Side-chain swaps in a minibinder against a copper-binding protein

Our target is a four-helix bundle copper-binding protein from Chloroflexota.

Target sequence: MSQQSSDESMLSNQMADCIQDCLNSHAVCLDTAMSLLQKGHTYADPVRILLDCSELCATNAHFLIRNSPVYGSVLQACAQVCTHCAEVCDEIGENDCANACRASATSCEQMAKLIP

Starting minibinder sequence: NKEEEQEEKLIKIWYEIYDLSKEIRRKNPTKERRKLFKEILVKLIKLQQSGDEDFEEKYKKLQKMKKEVKEIVKKLSQ

Computed backbone of the complex, before any changes:
Amino acid sequence: MSQQSSDESMLSNQMADCIQDCLNSHAVCLDTAMSLLQKGHTYADPVRILLDCSELCATNAHFLIRNSPVYGSVLQACAQVCTHCAEVCDEIGENDCANACRASATSCEQMAKLIP
Amino acid sequence: NKEEEQEEKLIKIWYEIYDLSKEIRRKNPTKERRKLFKEILVKLIKLQQSGDEDFEEKYKKLQKMKKEVKEIVKKLSQ
Repeated sequence: MSQQSSDESMLSNQMADCIQDCLNSHAVCLDTAMSLLQKGHTYADPVRILLDCSELCATNAHFLIRNSPVYGSVLQACAQVCTHCAEVCDEIGENDCANACRASATSCEQMAKLIP
Repeated sequence: NKEEEQEEKLIKIWYEIYDLSKEIRRKNPTKERRKLFKEILVKLIKLQQSGDEDFEEKYKKLQKMKKEVKEIVKKLSQ
């Protein structure tokens, strides 16, 4: 049984999971930020974090799908920002967004473990 | 040059497939849509990372894949 073939399959599957999770977080974070802006008062700090997370998730998904030679750096940043965004979402009661961000953070972390 | 034209063609069709396939995966997708999108992504990722296939083989596979994704998207929009 080839360890190299098994490792390649794990990387491809984890990369696909990470892309999916990050595309979802991109959309959910953006929608959440827009919803908060329309509630008649400003959640300035949460909105900033949500927009940052949304942009970074989209960027990370695109680096991964292109197999960019520098995607490792974006992965690490994306994992950290998604972890923080999930905490922010928990604090303001945005449970669906928090769950999306945690999934992305986990996917980025698992992907980072598979890179040499 | 010819090698650059071929790479541009591969990049272009690859992104066309990726963009089309995102229509399968809407916000907060069902398990079935997640699985379907994942299968497409895995194929795209493996084709991107394949170093031994010539351009004509890759391009034919991508053209076939694009047609398959278009059919899936069409069925899902019904």

Nothing here is measured; every structure and every effect on binding is a prediction.

We begin with Val69→Ala in the binder's third helix, and the predicted verdict on binding is neutral. Neither side chain makes lasting contact with the target, which probably explains the tolerance, although some packing changes elsewhere. The starting sequence remains our working design, the one each new swap is made on and compared with.

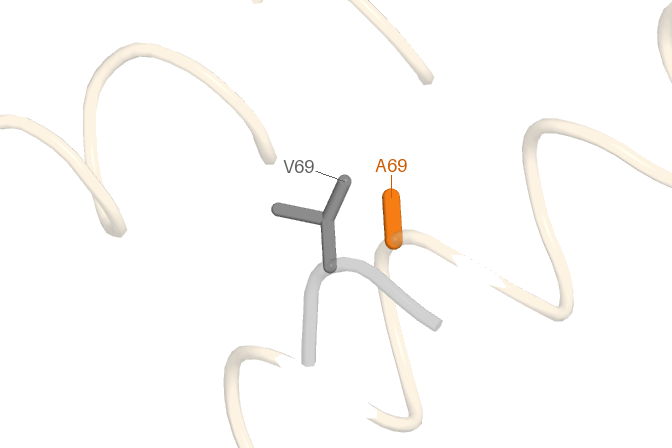
Val69→Ala, with the old side chain gray and the new one orange; target residues, blue in these close-ups, are too distant to appear here. In every panel, a dashed line is a polar contact in that particular model; the discussion ignores those that don't recur across predictions.

If the binder undergoes Phe37→Ile, the complex is expected to form less readily. Phe37, in the second helix, lies against the target's Gln20 and Leu23, and with isoleucine the binder cannot be placed reliably. Being hydrophobic is apparently not enough here, and branching close to the backbone may fit poorly.

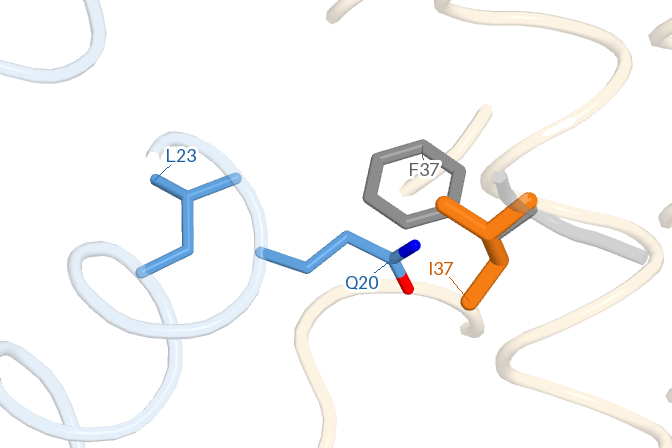
Phe37→Ile, with target residues Gln20 and Leu23.

Predicted affinity for the Lys22→His design stays about the same. Lys22, in the first helix, only grazes the target's Leu23, and histidine has no lasting partner. Elsewhere, binder Tyr18 gains a hydrogen bond to target His62 and binder Leu41 meets target Gln20, with no net benefit. We keep lysine.

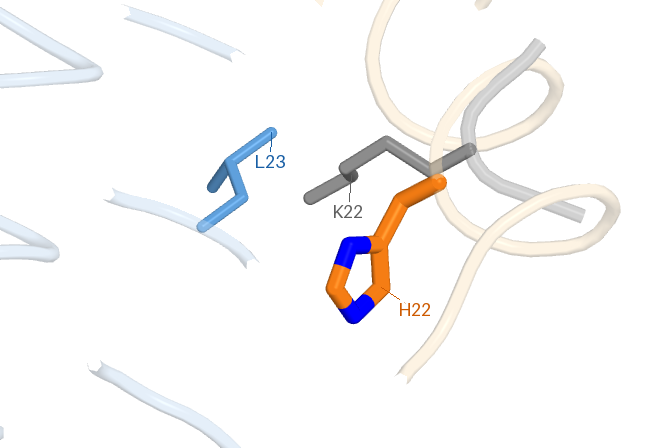
Lys22→His, with target residue Leu23.

For Phe37→Ser, the computed change in binding is a decrease. No dependable bound arrangement emerges. Serine is probably too short to replace the ring against the target's Gln20 and Leu23, and it is also a weak helix former.

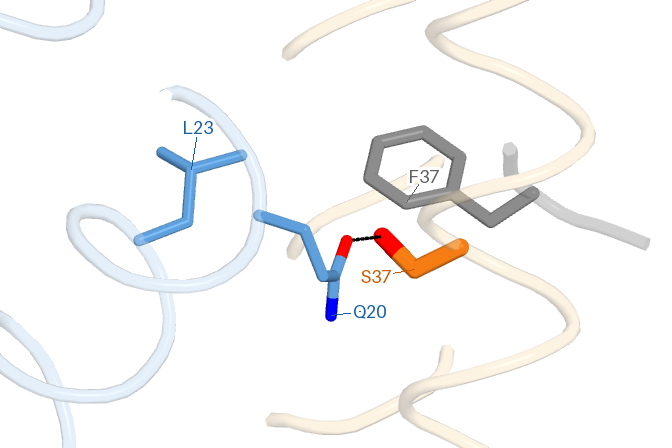
Phe37→Ser, with target residues Gln20 and Leu23.

Introducing Gln49→His is predicted to leave binding roughly intact. In the second helix, Gln49 brushes the target's Ser12, Met15 and Asn67. Histidine rests against Met15 and Asn67 and hydrogen-bonds to the latter, yet the closer contact brings no clear advantage, so glutamine stays.

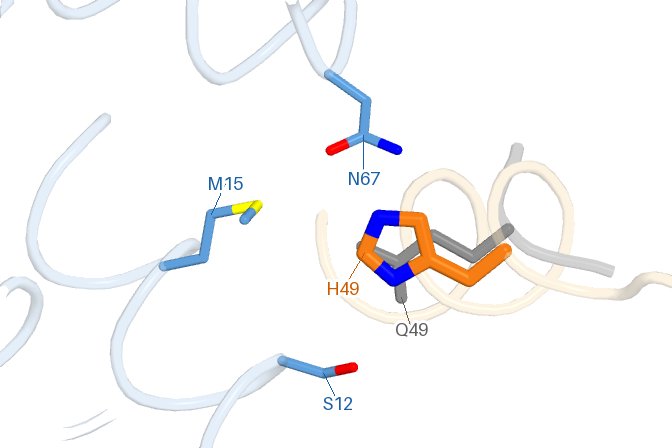
Gln49→His, with target residues Ser12, Met15 and Asn67.

Looking at Phe37→Gln, the predicted verdict is favorable. The ring's packing against target Gln20 and Leu23 gives way to a hydrogen bond with Gln20. The binder also shifts: its Trp14 settles against the target's Ile19 and Leu23, its Tyr15 leaves target Arg66 for Leu23, and its Tyr18 loses target His62. Glutamine may succeed because it combines reach with a polar tip, which neither isoleucine nor serine does, while other rings cover Leu23. Gln37 enters the working design.

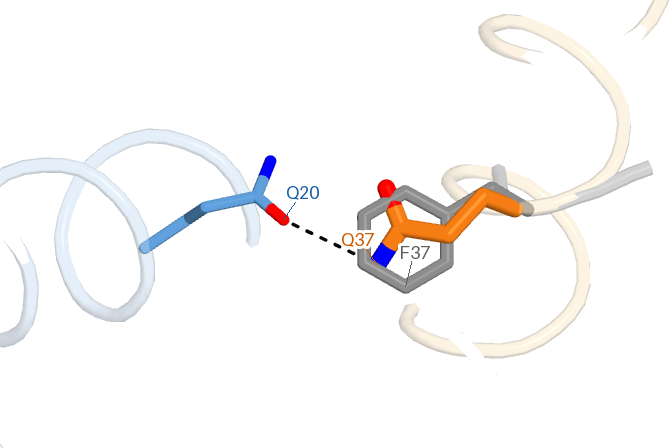
Phe37→Gln beside target Gln20, with the old binder laid onto the new pose.

With Gln49→Tyr, the complex is expected to form far less readily. Gln49 now hydrogen-bonds to the backbone of target Leu64 and leans on target Asn67. Tyrosine leaves the binder without a convincing placement, perhaps because its long, rigid ring cannot fit where the amide approaches that backbone.

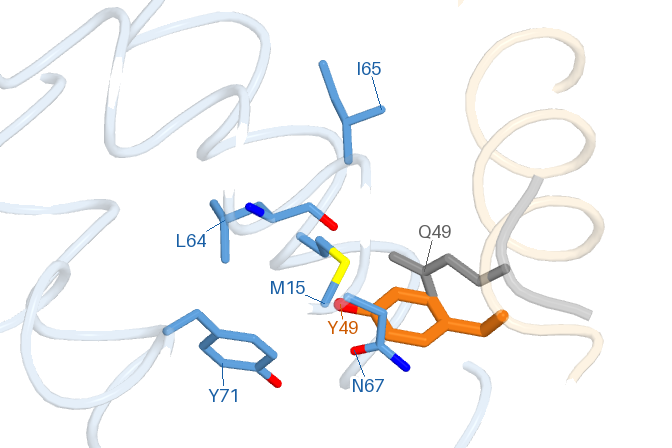
Gln49→Tyr laid onto the earlier pose, with target Met15, Leu64, Ile65, Asn67 and Tyr71.

Predicted affinity for the Lys46→Glu design goes up. Both side chains, in the second helix, merely skim target Ser12, so direct contacts do not explain the gain. The binder moves again: its Tyr15 regains the hydrogen bond to target Arg66 and its Tyr18 meets target His62 and Ile65, while its Trp14 and Tyr15 withdraw from the target's Ile19 and Leu23 patch. We carry Glu46 forward alongside Gln37.

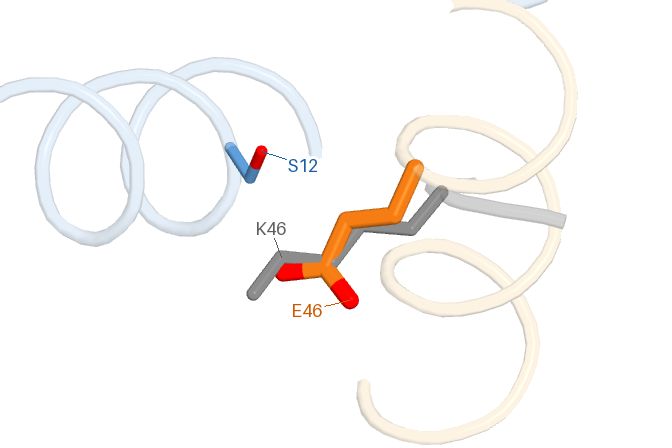
Lys46→Glu, with target residue Ser12.

For Gln48→Ile, there is essentially no change in computed binding. Gln48, in the second helix, lies against target Arg66 and hydrogen-bonds to its backbone, whereas isoleucine contacts target Ile65. The binder's Trp14 and Tyr15 return to the Ile19 and Leu23 patch, and the contacts that Tyr15 and Tyr18 have just gained disappear. The trade seems about even, and the working design is unchanged.

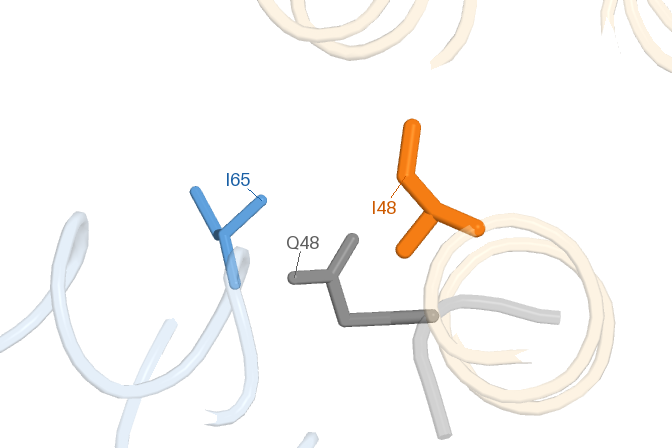
Gln48→Ile beside target Ile65, with the old binder laid onto the new pose.

Introducing Glu46→Asp is predicted to lower binding sharply. Aspartate keeps the charge and even turns a glancing contact with target Ser12 into a hydrogen bond. However, binder Lys38 loses its packing against target Ala16, and binder Ile45 loses target Ile65. Those losses, or aspartate's poorer fit to a helix, may outweigh the new bond.

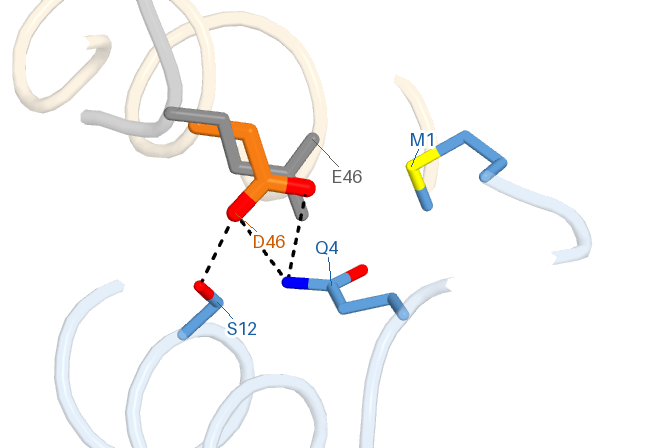
Glu46→Asp, with target residues Met1, Gln4 and Ser12.

Turning to Arg34→Ser, the predicted verdict is strongly unfavorable. Arg34, in the second helix, forms salt bridges with the target's Asp17 and Asp21, and it both rests against target Gln20 and bonds to it through the binder's backbone. Serine keeps none of this, and the binder shifts. A long, positive side chain appears well suited to this acidic patch.

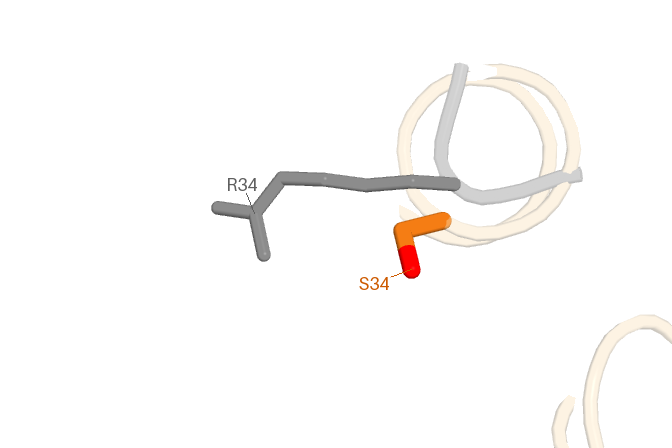
Arg34→Ser, with the old binder laid onto the new pose and no target residue near enough to draw.

If we make Arg34→Thr, the complex is expected to form much less readily. Threonine likewise loses the target's Asp17, Gln20 and Asp21, and binder Ile45 comes away from target Ser12. Taken with serine, this suggests that a small hydroxyl side chain cannot replace arginine's reach and charge.

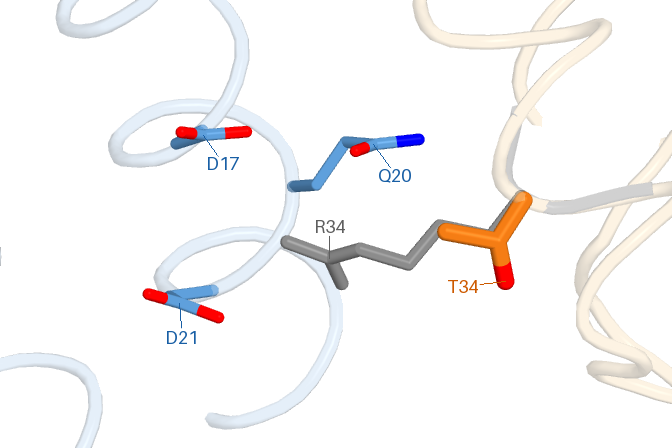
Arg34→Thr, with target residues Asp17, Gln20 and Asp21.

Predicted affinity for the Lys22→Arg design falls steeply. In this working design Lys22 lies against target Leu23, whereas arginine finds no lasting contact. The binder repositions, its Tyr15 losing the bond to target Arg66 and its Tyr18 leaving target His62 and Ile65. Similar losses are tolerated with Gln48→Ile, so the contacts do not fully explain the drop, but keeping the charge is evidently insufficient.

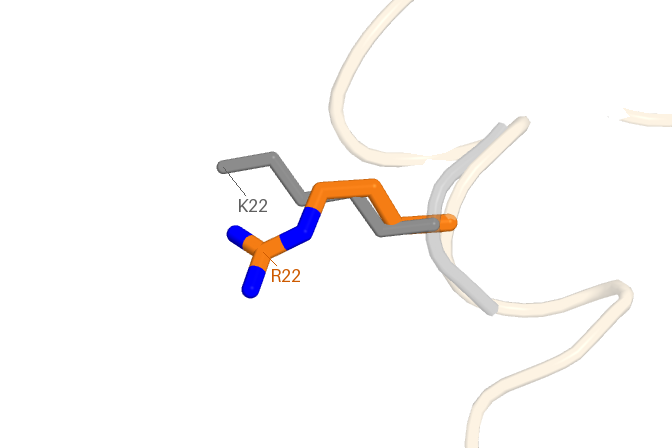
Lys22→Arg, with the old binder laid onto the new pose and no target residue near enough to draw.

For Tyr18→Ile, the computed change in binding is a large decrease. From the first helix, Tyr18 spans the target's Leu23, His62 and Ile65. With isoleucine no reliable complex emerges, plausibly because a compact, branched side chain cannot cover the same surface as a broad ring.

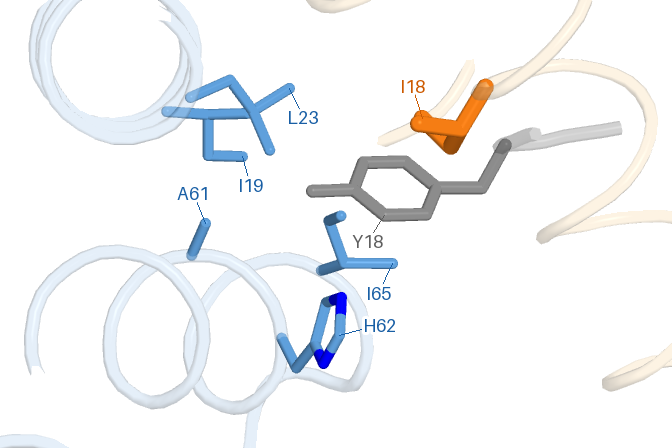
Tyr18→Ile, with target residues Ile19, Leu23, Ala61, His62 and Ile65.

Introducing Gln48→Phe is predicted to raise binding. Phenylalanine gives up glutamine's contacts with target Arg66 and sits against target Ile65. The binder's Trp14 and Tyr15 move onto the target's Ile19 and Leu23 patch, at the cost of Tyr15's bond to Arg66 and binder Tyr18's packing against target His62 and Ile65. Isoleucine produces the same exchange without a gain, so the larger, flatter ring may cover Ile65 better. Phe48 joins the working design.

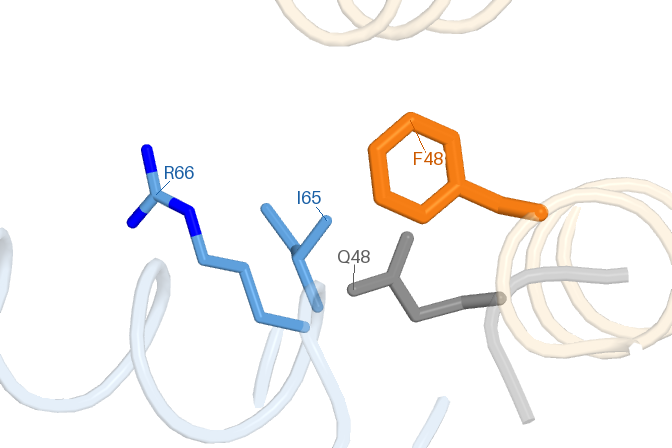
Gln48→Phe beside target Ile65 and Arg66, with the old binder laid onto the new pose.

Looking at Gln49→Tyr with Phe48 in place, the predicted verdict is strongly unfavorable. Gln49 here hydrogen-bonds to the backbone of target Leu64 and Ile65 and touches target Asn67. Tyrosine again yields no trustworthy placement. Since the smaller histidine is tolerated in the starting design, bulk may be the problem, along with losing those backbone bonds.

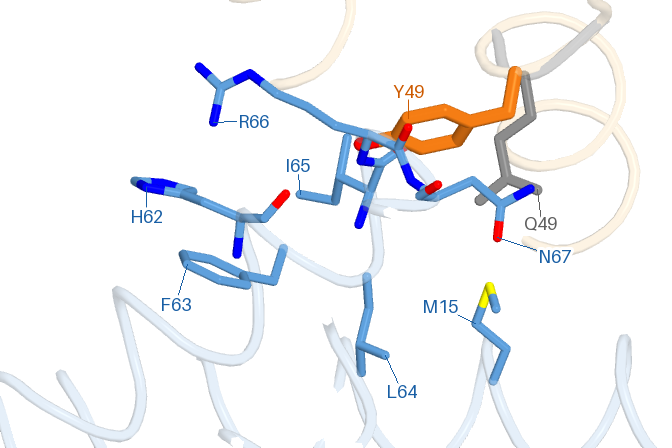
Gln49→Tyr laid onto the earlier pose, with target Met15 and His62 through Asn67.

With Lys22→Ala, the complex is expected to form less readily. Lys22 now only brushes target Gln20, and alanine makes no lasting contact. Binder Arg25 and Leu41 both lose their hold on Gln20, although binder Val42 gains target Asn13. Lysine may help indirectly by supporting its neighbors, a role that histidine seems able to fill in the starting design.

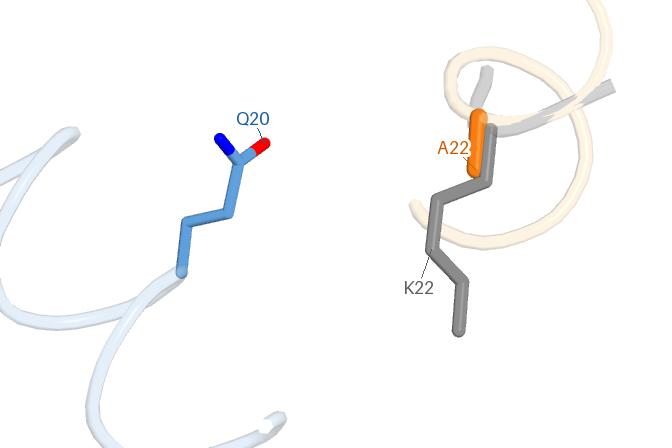
Lys22→Ala, with target residue Gln20.

Predicted affinity for the Lys38→Leu design drops a long way. Lys38, in the second helix, lies along target Asn13 and forms a salt bridge with target Asp17. Leucine cannot pair with that charge, which is a likely reason the binder finds no convincing position. We keep lysine.

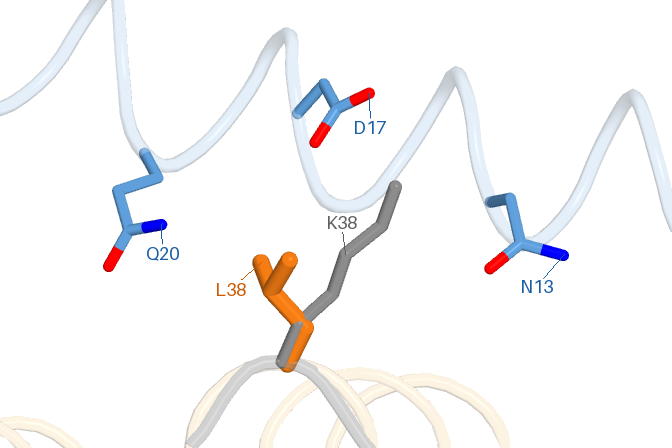
Lys38→Leu laid onto the earlier pose, with target Asn13, Asp17 and Gln20.

The best design overall therefore carries Phe37→Gln/Lys46→Glu/Gln48→Phe. It is predicted to bind far better than the starting design, and its interface is modelled with confidence.

Final minibinder sequence: NKEEEQEEKLIKIWYEIYDLSKEIRRKNPTKERRKLQKEILVKLIELFQSGDEDFEEKYKKLQKMKKEVKEIVKKLSQ

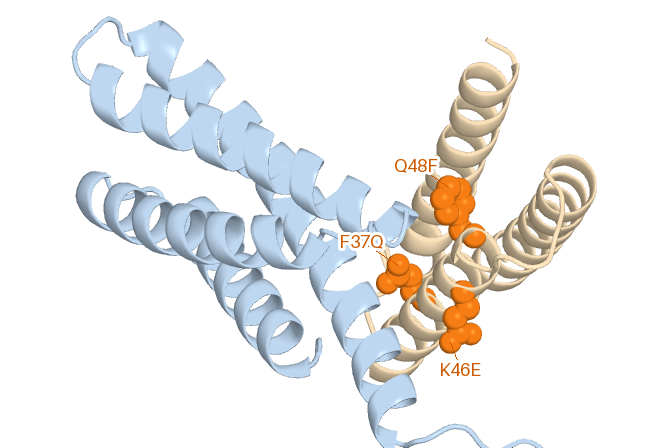
The whole final complex, with the target pale blue, the binder pale orange and the side chains from Phe37→Gln/Lys46→Glu/Gln48→Phe as orange spheres.

So what does this target want? The predictions favor aromatic cover over its Ile19, Leu23, His62 and Ile65, supplied by the binder's Trp14, Tyr15, Tyr18 and Phe48. Alongside them, the binder's aliphatic Leu41, Val42 and Ile45 lie along the target helix from Ser12 to Gln20, and binder Ile11 rests against target Arg66.

They also favor polar side chains with enough reach. Binder Arg25 and Gln37 hydrogen-bond to target Gln20, binder Glu46 to target Ser12, and binder Gln49 to the target backbone at Leu64 and Ile65. Charges pair up, binder Lys38 with target Asp17 and binder Glu7 with target Arg66. The binder's Arg34 and Lys22 are worth keeping too, although neither is among the final design's main contacts.

On the binder, the predictions argue against isoleucine at 18, arginine or alanine at 22, small hydroxyl side chains at 34, isoleucine or serine at 37, leucine at 38, aspartate at 46 and tyrosine at 49. Length and shape appear to matter along with charge, and a new hydrogen bond is no guarantee of better predicted binding.